Q: What chemical problem does this site pose for an antibody?

A: The target, a PAS domain-containing protein from Alphaproteobacteria, mixes arginines and acidic residues with hydrophobic patches, so a binder must cover nonpolar surface while accommodating both charges. The structures and outcomes here are model predictions, and experiments might disagree.

Q: These are the sequences, each chain numbered sequentially.

Target: MDELQENDIQDPRLRRFYSYWRSQHVDQRPPSRSDLDPLDFSYVIGFVTLIDVEPNPLRFRFRLVASTVTEHLGYELTGKYLDEVPEPGLRTYLDDAYRRLVRDRRPLYEGGDRTLDLRIWRHESVLLPCTDADGVVSMILSARVTQMPRRVASSG

Starting antibody Fv: VH: QVHLQQSGAELMKPGASVKISCKATGYNFKYDVMEWVKQRPGHGLEWLGEIWPYYEYAHYNEKFKGKATFTTDTSSNTAYMQLSSLTSEDSAVYYCSRTDYEIGMSYWGQGTSVTVSS VL: DIVMTQATPSIPVTPGESVSISCRSNKSLLYFNGENLLYWFLQRPGQSPRLLIFRASNRVSGVPDRFSGSGSGTAFTLRISRVEAADVGIYFCLQDYNLLLTFGAGTKLELK

Modelled complex:
């Protein structure tokens, strides 16, 4: 099946956050923004970005940007729209992912390893839809973590 | 029961415009994406673009931008496609298709034949 | 600019045979979430297209299990075991990788 499973997520904080989002479903519908309590995911709050999905016209607005994302980018996106992101590659990547999530109404997950200085760095991110009572995606939850690096085995 | 009923065949003169309808029943029209597809003999299937009724957002294949225009009337659960400045290259069968959020383009209208002749 | 190629325009078959239909992409269709965004359709004579396989290998409900999809990245295959008369028609692949949908030219399955 194509459905994202909890065990596909390796970081325990991100897995717990995904499980929380799953637990908040009502009649198989993703939770609304008001169904979520930030105190229930305080363990990841610094890694979470909230994106409003606005209609008429369709636009994506960063309601809250994870502090780790702001540090990585070197500039603040909170309060700005996706079309104001200066890097064309990042803008296109996020626009594609957000539109696909809104159309498909299901999670998107990315995990990858990168080797640097004989250490394995793993990053993981998940995009989760939030819907209103009509089942329309009105907000996207984005969480991204980078795990502490592990040593690469020195034998071939 | 999802059903997409398209308007009937059109015989048109070059330079005219035509508007094709696609009436949807059996699902929540306002909240699902509607695709438009063109089929000419010898050219296969071509995606024209899509419309997202709730968001009032249309996304066009660049090749057909300016040729095709998508609109909806959510009160009648009907999607429309207008083709402008018709030429013989616009002679084709045009389909509407509903994108199911989990599966894809799973429901198709019966097609509308447009013939452009002098 | 994603181009879908179905190199074989027509395949003649005898009922009961198995057949494979190929579809290739000039760019990988493997999305960052691990899904291959490739779809298979059948258009029977005089009918609208019908979706058979979504995301490379998932059979749509109601499609017989003798239809199966496989492949990843740039090369994909639709396999039909024990071909029947009802399987006659044109098979198209479609990509949805960049939200700019493109179809292959189609492969016609004909009974001998």
């Amino acid at each position: 099946m194509d459905e994202l499973q909890e065990n596909d997520i390796q970081d325990p904080r991100l897995r717990r956050f995904y499980s929380y989002w799953r637990s908040q479903h009502v009649d198989q519908r993703p939770p609304s923004r008001s169904d979520l309590d930030p105190l229930d995911f305080s363990y990841v709050i610094g890694f979470v970005t909230l994106i409003d999905v606005e209609p008429n016209p369709l636009r994506f607005r960063f309601r809250l940007v994870a502090s780790t994302v702001t540090e990585h980018l070197g500039y603040e996106l909170t309060g700005k729209y996706l079309d104001e992101v200066p890097e064309p590659g990042l803008r296109t990547y996020l626009d594609d992912a957000y539109r696909r999530l809104v159309r498909d109404r299901r999670p998107l997950y990315e995990g990858g390893d990168r080797t640097l200085d004989l250490r394995i760095w793993r990053h993981e991110s998940v995009l989760l839809p939030c819907t209103d009572a009509d089942g329309v995606v009105s907000m996207i939850l984005s969480a991204r973590v980078t795990q502490m690096p592990r040593r690469v085995a020195s034998s071939g | 029961q999802v059903h997409l009923q398209q308007s009937g065949a059109e015989l048109m003169k070059p330079g005219a415009s035509v508007k094709i309808s696609c009436k949807a029943t059996g699902y929540n029209f306002k909240y699902d994406v509607m695709e438009w597809v063109k089929q000419r003999p010898g050219h296969g299937l071509e995606w024209l673009g899509e419309i997202w009724p709730y968001y009032e957002y249309a996304h066009y294949n660049e090749k057909f931008k300016g040729k095709a225009t998508f609109t909806t009337d959510t009160s009648s659960n009907t999607a429309y496609m207008q083709l402008s400045s018709l030429t013989s290259e616009d002679s084709a069968v045009y389909y509407c298709s509903r994108t199911d959020y989990e599966i894809g383009m799973s429901y198709w209208g019966q097609g509308t034949s447009v013939t452009v002749s002098s | 600019d994603i181009v879908m190629t179905q190199a074989t325009p027509s395949i003649p078959v005898t009922p009961g045979e198995s057949v494979s239909i190929s579809c290739r992409s000039n760019k990988s269709l493997l999305y960052f979430n691990g899904e291959n965004l490739l779809y298979w359709f059948l258009q029977r004579p005089g009918q609208s297209p019908r979706l058979l396989i979504f995301r490379a290998s998932n059979r749509v409900s109601g499609v017989p299990d003798r239809f199966s999809g496989s492949g990843s990245g740039t090369a994909f295959t639709l396999r039909i075991s024990r071909v029947e008369a009802a399987d006659v028609g044109i098979y198209f692949c479609l990509q949805d990788y960049n939200l700019l949908l493109t179809f292959g030219a189609g492969t016609k399955l004909e009974l001998k």

Is binding impaired by mutating heavy-chain glutamate 102 to aspartate and light-chain leucine 37 to tyrosine?

A: No, predicted binding is enhanced, and this becomes the working design. Glu102 has no stable contact, whereas the shorter Asp102 forms a salt bridge with target Arg106. Tyr37 rests against target Arg100, which leucine only grazes. Either gain may offset the loss of light-chain Asp96's salt bridge to that arginine.

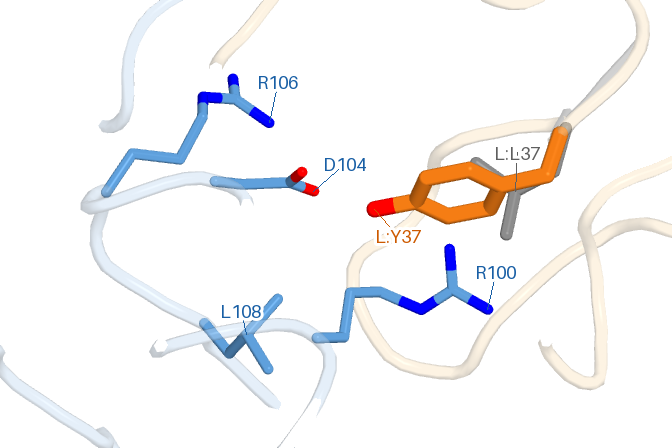
Light-chain leucine 37 (gray) to tyrosine (orange), with target Arg100, Asp104, Arg106 and Leu108 in blue. These views use one predicted model apiece and draw its polar contacts as dashes; a bond that most other predictions lack is treated as absent in the text.

Q: Is the interaction likely to be reinforced by light-chain tyrosine 31 to histidine with asparagine 98 to phenylalanine?

A: No, it is predicted to be badly undermined. Tyr31 lies against target Arg100 and Leu108 and hydrogen-bonds to the Ala97 backbone; histidine offers only a hydrogen bond to target Asp96. Phe98 gains packing there, but neighboring light-chain Phe32 and Tyr97 lose contacts, suggesting a disturbed fit.

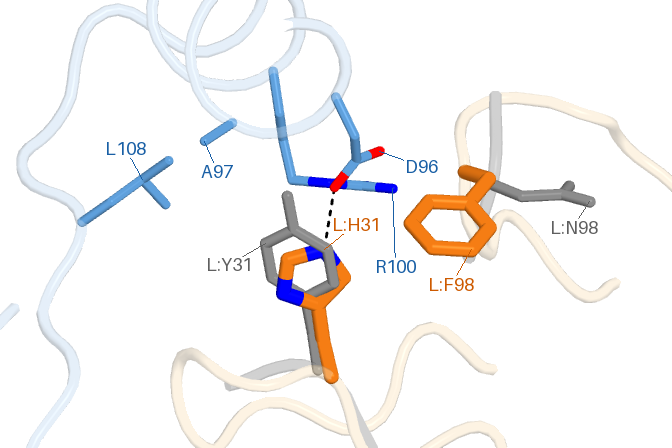
Light-chain tyrosine 31 to histidine and asparagine 98 to phenylalanine, with target Asp96, Ala97, Arg100 and Leu108.

Q: Does heavy-chain tyrosine 57 to glutamine, with light-chain phenylalanine 32 to glutamine, weaken or strengthen the grip?

A: It greatly weakens the predicted grip, leaving no reliable bound structure. Tyr57 covers target Leu58 and Arg99, while Phe32 sits among target Tyr93, Ala97 and Leu108 through Glu110. Flexible, polar glutamine probably replaces such rings poorly, though either mutation could be responsible.

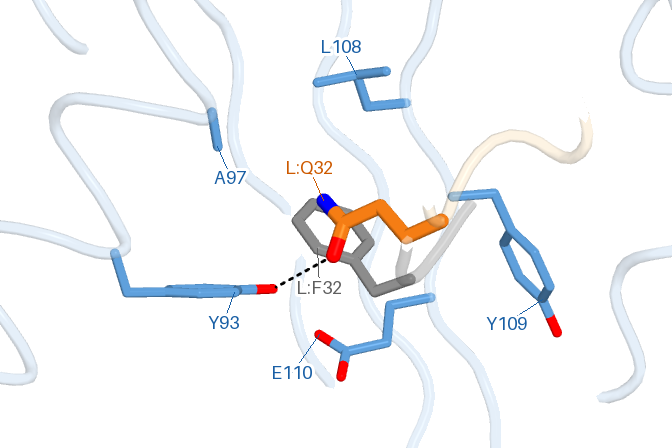
Light-chain phenylalanine 32 to glutamine, with target Tyr93, Ala97, Leu108, Tyr109 and Glu110.

Q: Is binding impaired by heavy-chain tyrosine 31 to tryptophan and light-chain leucine 99 to tyrosine?

A: Yes, severely in the prediction, which finds no convincing placement. Heavy-chain Tyr31 hydrogen-bonds to target Asp134 and touches Val136, and Leu99 leans on target Arg99. Both replacements are bulkier, and tryptophan lacks the hydroxyl, so crowding or lost polar contact may be involved.

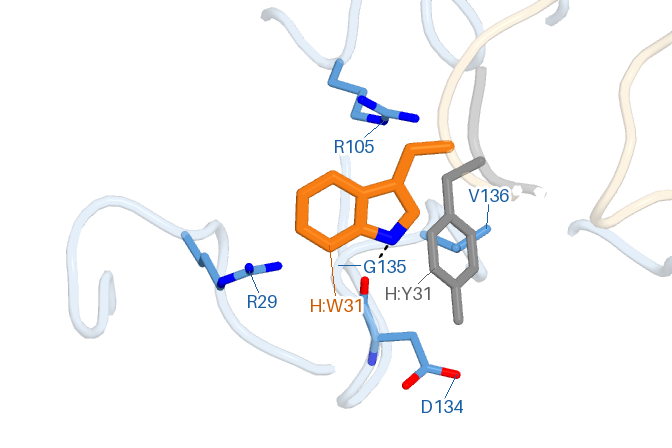
Heavy-chain tyrosine 31 to tryptophan, with target Arg29, Arg105, Asp134, Gly135 and Val136.

Q: Is light-chain aspartate 96 to tryptophan likely to reinforce the interaction?

A: No, the modelled interaction is much weaker. Tryptophan keeps the backbone hydrogen bond to target Arg100 and lies against Arg103 and Asp104, but gives up aspartate's salt bridge to Arg103. Extra packing apparently cannot replace that charge pairing.

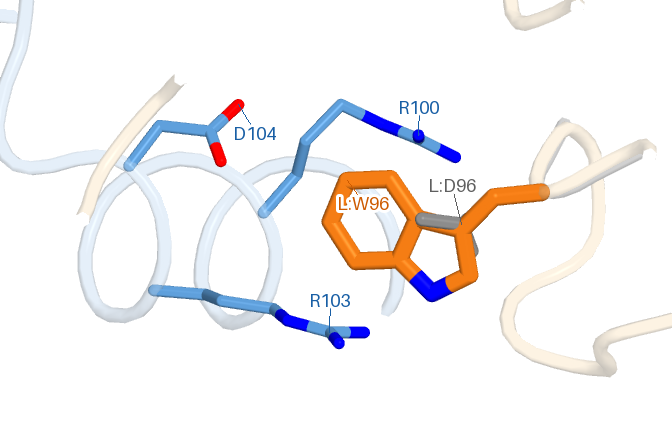
Light-chain aspartate 96 to tryptophan, with target Arg100, Arg103 and Asp104.

Q: Does heavy-chain tyrosine 55 to leucine weaken or strengthen the grip?

A: It sharply weakens the computed grip, and the complex becomes uncertain. Tyr55 nestles among target Val53, Pro55, Leu58 and Val102 and hydrogen-bonds to the Val137 backbone. Leucine is hydrophobic too, but presumably lacks the reach and hydroxyl this pocket rewards.

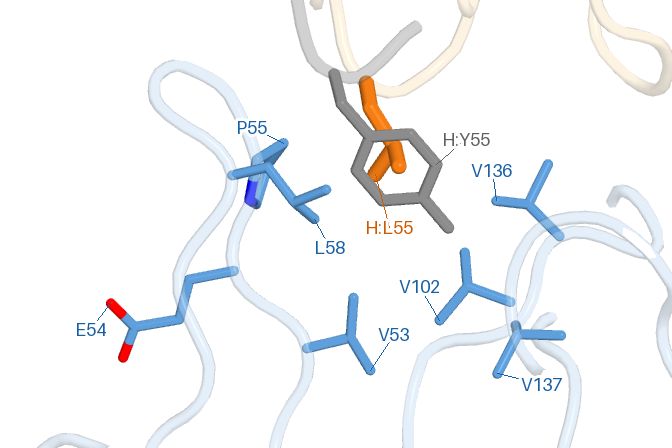
Heavy-chain tyrosine 55 to leucine, with target Val53, Pro55, Leu58, Val102 and Val137 among the residues drawn.

Q: Is binding impaired by heavy-chain tyrosine 31 to aspartate with tryptophan 52 to tyrosine?

A: Yes, predicted binding falls steeply, with no trustworthy arrangement. Trp52 spans target Leu58, Arg99, Val102 and Arg103, a surface tyrosine may cover incompletely. Aspartate also removes the ring beside target Val136 and may repel Asp134. Their separate effects are unresolved.

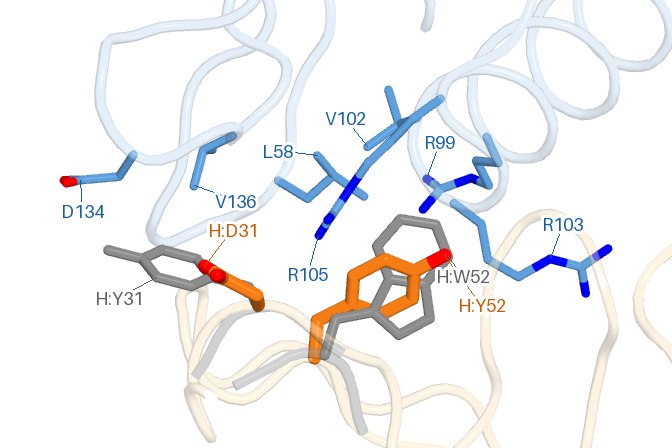
Heavy-chain tryptophan 52 to tyrosine and tyrosine 31 to aspartate, overlaid on the earlier design's pose, with target residues including Leu58, Arg103, Arg105 and Asp134.

Q: Is the interaction likely to be reinforced by light-chain tyrosine 31 to lysine and leucine 99 to phenylalanine?

A: No, it is likely to be greatly undermined, and no dependable complex emerges. Lysine would put positive charge where the ring meets target Arg100, and phenylalanine adds bulk beside target Arg99. Both aromatic replacements of Leu99 accompany large predicted losses, but neither comes alone.

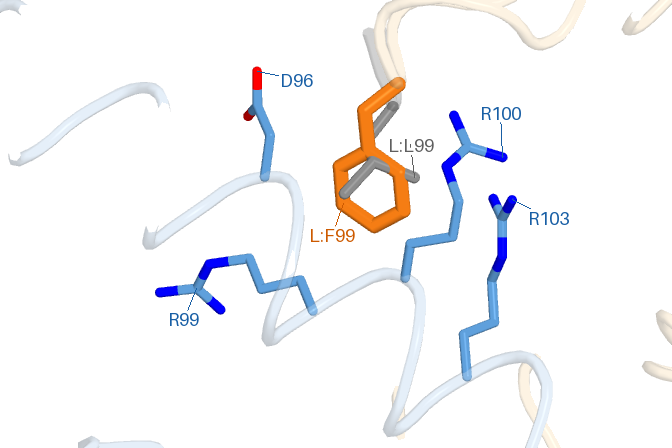
Light-chain leucine 99 to phenylalanine, with target Asp96, Arg99, Arg100 and Arg103.

Q: Does heavy-chain lysine 30 to tyrosine, with light-chain glutamate 35 to lysine, weaken or strengthen the grip?

A: It greatly strengthens the predicted grip, and both mutations enter the working design. Position 35 trades a salt bridge with target Arg106 for packing on target Asp2 and a hydrogen bond to its backbone. Lysine plausibly suits that acidic terminus, while heavy-chain Asp102 still partners Arg106. Heavy-chain Tyr55 also gains a backbone hydrogen bond with target Leu58. Position 30 makes no lasting contact either way, but an indirect contribution remains possible.

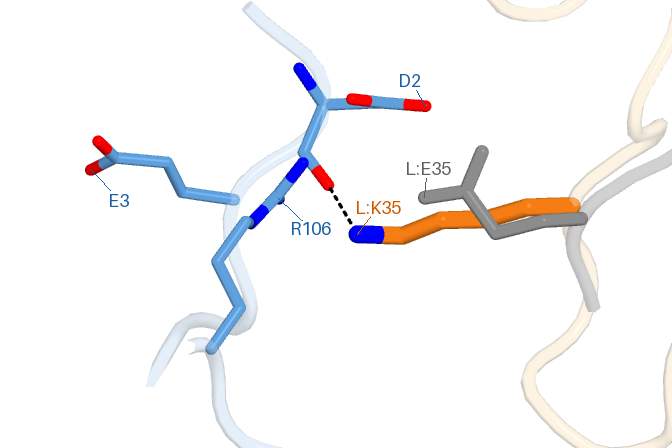
Light-chain glutamate 35 to lysine, with target Asp2, Glu3 and Arg106.

Q: Is binding impaired by heavy-chain glutamate 56 to glycine?

A: No, computed binding improves, and the working design keeps the glycine. Most of glutamate's contact with target Asn56 disappears, but heavy-chain Tyr54 gains a backbone hydrogen bond to that residue. Glycine's conformational freedom may let the loop settle more favorably.

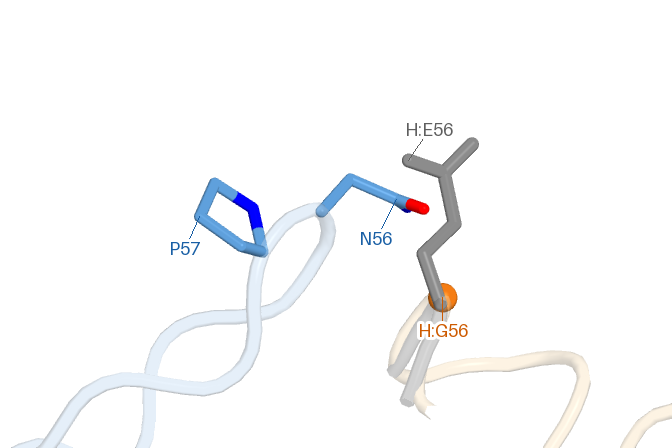
Heavy-chain glutamate 56 to glycine, with target Asn56 and Pro57.

Q: Is heavy-chain tyrosine 55 to glutamine likely to reinforce the interaction?

A: No, the predicted interaction deteriorates drastically, without a credible bound structure. Glutamine can hydrogen-bond but offers little hydrophobic surface to target Val53, Pro55, Leu58 and Val102. Taken with the leucine variant, this suggests the pocket needs tyrosine's ring, perhaps together with its polar tip.

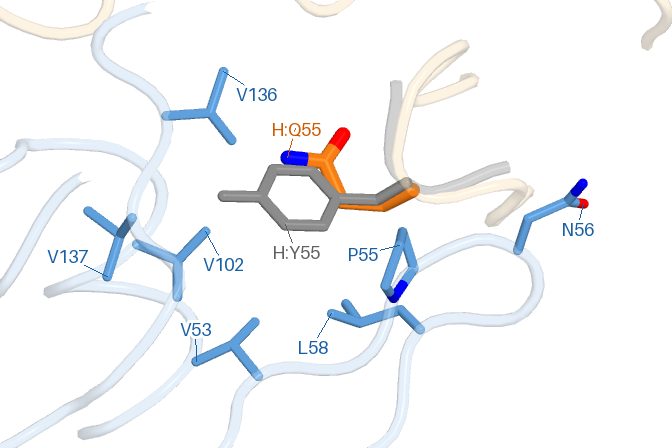
Heavy-chain tyrosine 55 to glutamine, with target residues including Val53, Pro55, Leu58, Val102 and Val137.

Q: Does heavy-chain tyrosine 31 to leucine, with light-chain tyrosine 37 to lysine, weaken or strengthen the grip?

A: It weakens the modelled grip considerably. Leu31 still touches target Val136 but loses the hydrogen bonds to Asp134 and Arg105. Lys37 gains a salt bridge with target Asp104, yet replaces packing on Arg100 with a nearby like charge. Backbone bonds from heavy-chain Tyr54 and Tyr55 also disappear, so the cost may be spread widely.

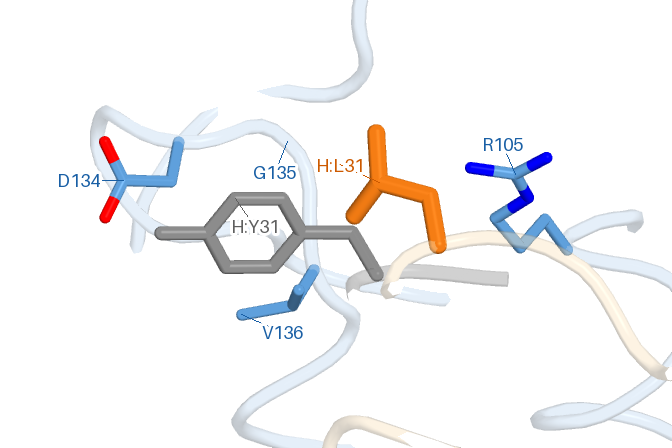
Heavy-chain tyrosine 31 to leucine, with target Arg105, Asp134, Gly135 and Val136.

Q: Is binding impaired by light-chain lysine 35 to arginine and tyrosine 37 to arginine?

A: Yes, predicted binding is impaired. Arg35 exchanges lysine's salt bridge to target Asp2 for one to Glu3, and approaches positively charged Arg106. Arg37 pairs with target Asp104 but sits near Arg100 and Arg103. Repulsion may outweigh these pairings, and light-chain Phe32 also loses some packing.

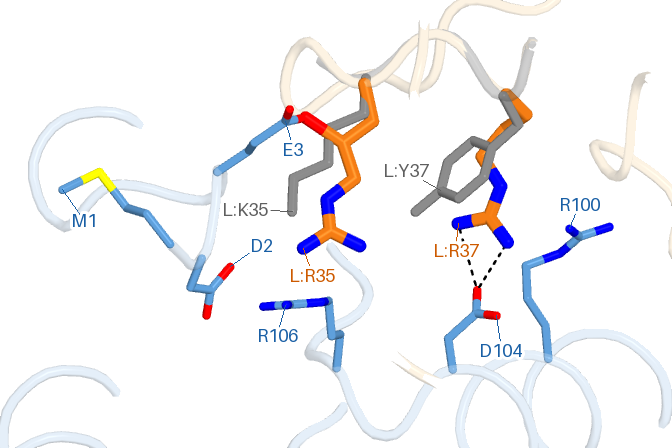
Light-chain lysine 35 and tyrosine 37 each to arginine, with the old binder overlaid on the new pose, near target residues including Asp2, Glu3, Arg100, Asp104 and Arg106.

Q: Is the interaction likely to be reinforced by heavy-chain tyrosine 31 to aspartate with tyrosine 101 to phenylalanine?

A: No, it is likely undermined. Asp31 gains a salt bridge with target Arg105 but abandons Asp134 and Val136. Phe101 stays against Arg105 without tyrosine's hydrogen bond. The new charge pair seemingly fails to repay those losses.

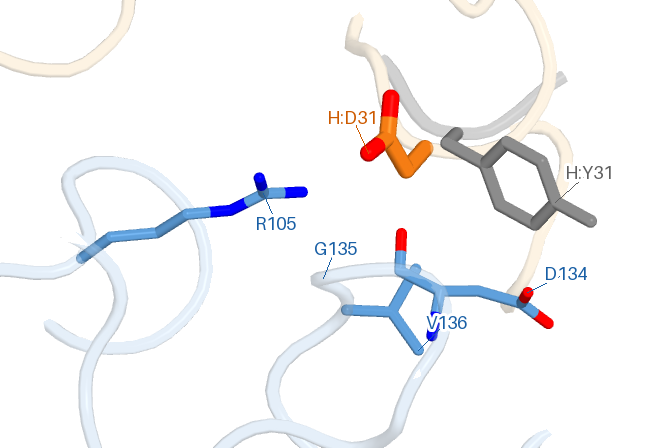
Heavy-chain tyrosine 31 to aspartate, with target Arg105, Asp134, Gly135 and Val136.

Q: Does heavy-chain tyrosine 54 to lysine, with aspartate 102 to isoleucine, weaken or strengthen the grip?

A: It weakens the predicted grip dramatically, leaving the placement unresolved. Lysine removes the ring lying on target Pro55 and Val136, and isoleucine cannot keep the salt bridge to target Arg106. Either loss could explain the result.

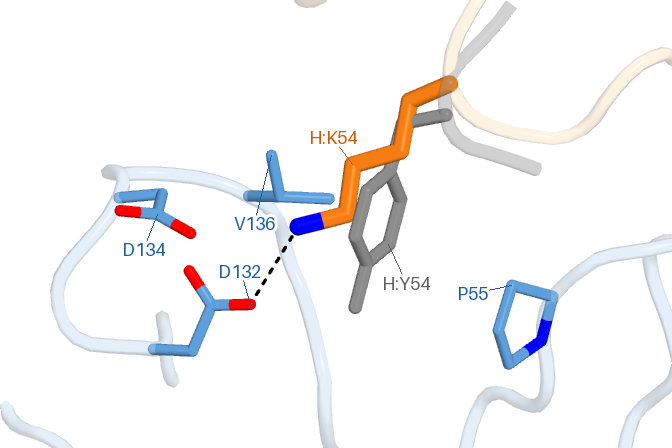
Heavy-chain tyrosine 54 to lysine, with target Pro55, Asp132, Asp134 and Val136.

Q: Which design comes out best overall?

A: The working design carrying heavy-chain Tyr30, Gly56 and Asp102 with light-chain Lys35 and Tyr37. It has a confidently modelled interface and is predicted to bind far better than the start.

Its sequence: VH: QVHLQQSGAELMKPGASVKISCKATGYNFYYDVMEWVKQRPGHGLEWLGEIWPYYGYAHYNEKFKGKATFTTDTSSNTAYMQLSSLTSEDSAVYYCSRTDYDIGMSYWGQGTSVTVSS VL: DIVMTQATPSIPVTPGESVSISCRSNKSLLYFNGKNYLYWFLQRPGQSPRLLIFRASNRVSGVPDRFSGSGSGTAFTLRISRVEAADVGIYFCLQDYNLLLTFGAGTKLELK

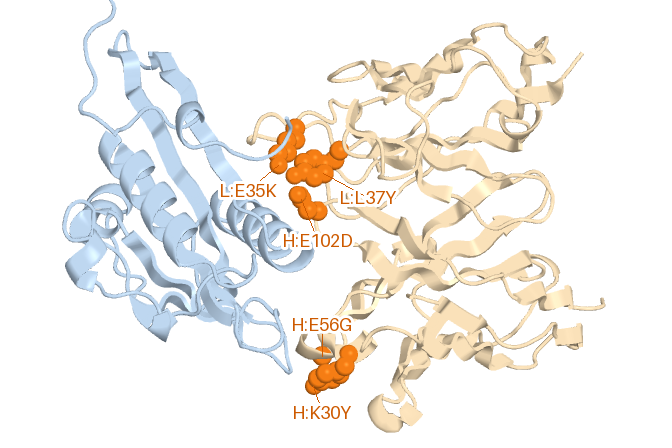
The final complex, with the target pale blue, the binder pale orange and side chains that differ from the start as orange spheres.

Q: What does this target want from a binder?

A: The predictions favor aromatic coverage with carefully placed charges. The clearest evidence, from single mutations, supports heavy-chain Tyr55 in the hydrophobic pocket, glycine beside it at position 56, and light-chain Asp96 paired with target Arg103.

Paired mutations suggest, less decisively, keeping heavy-chain Trp52 and Tyr57 over target Leu58 and Arg99, Tyr54 on target Pro55, and Tyr31 and Tyr101 around target Arg105. They also favor light-chain Tyr31 and Tyr37 against target Arg100, Phe32 by target Leu108, Lys35 facing target Asp2, and heavy-chain Asp102 facing target Arg106.

The predictions discourage shrinking these rings, enlarging light-chain Leu99, trading the Arg103 salt bridge for bulk, or reaching for target Asp104 with a positive side chain that must also sit beside the target's arginines.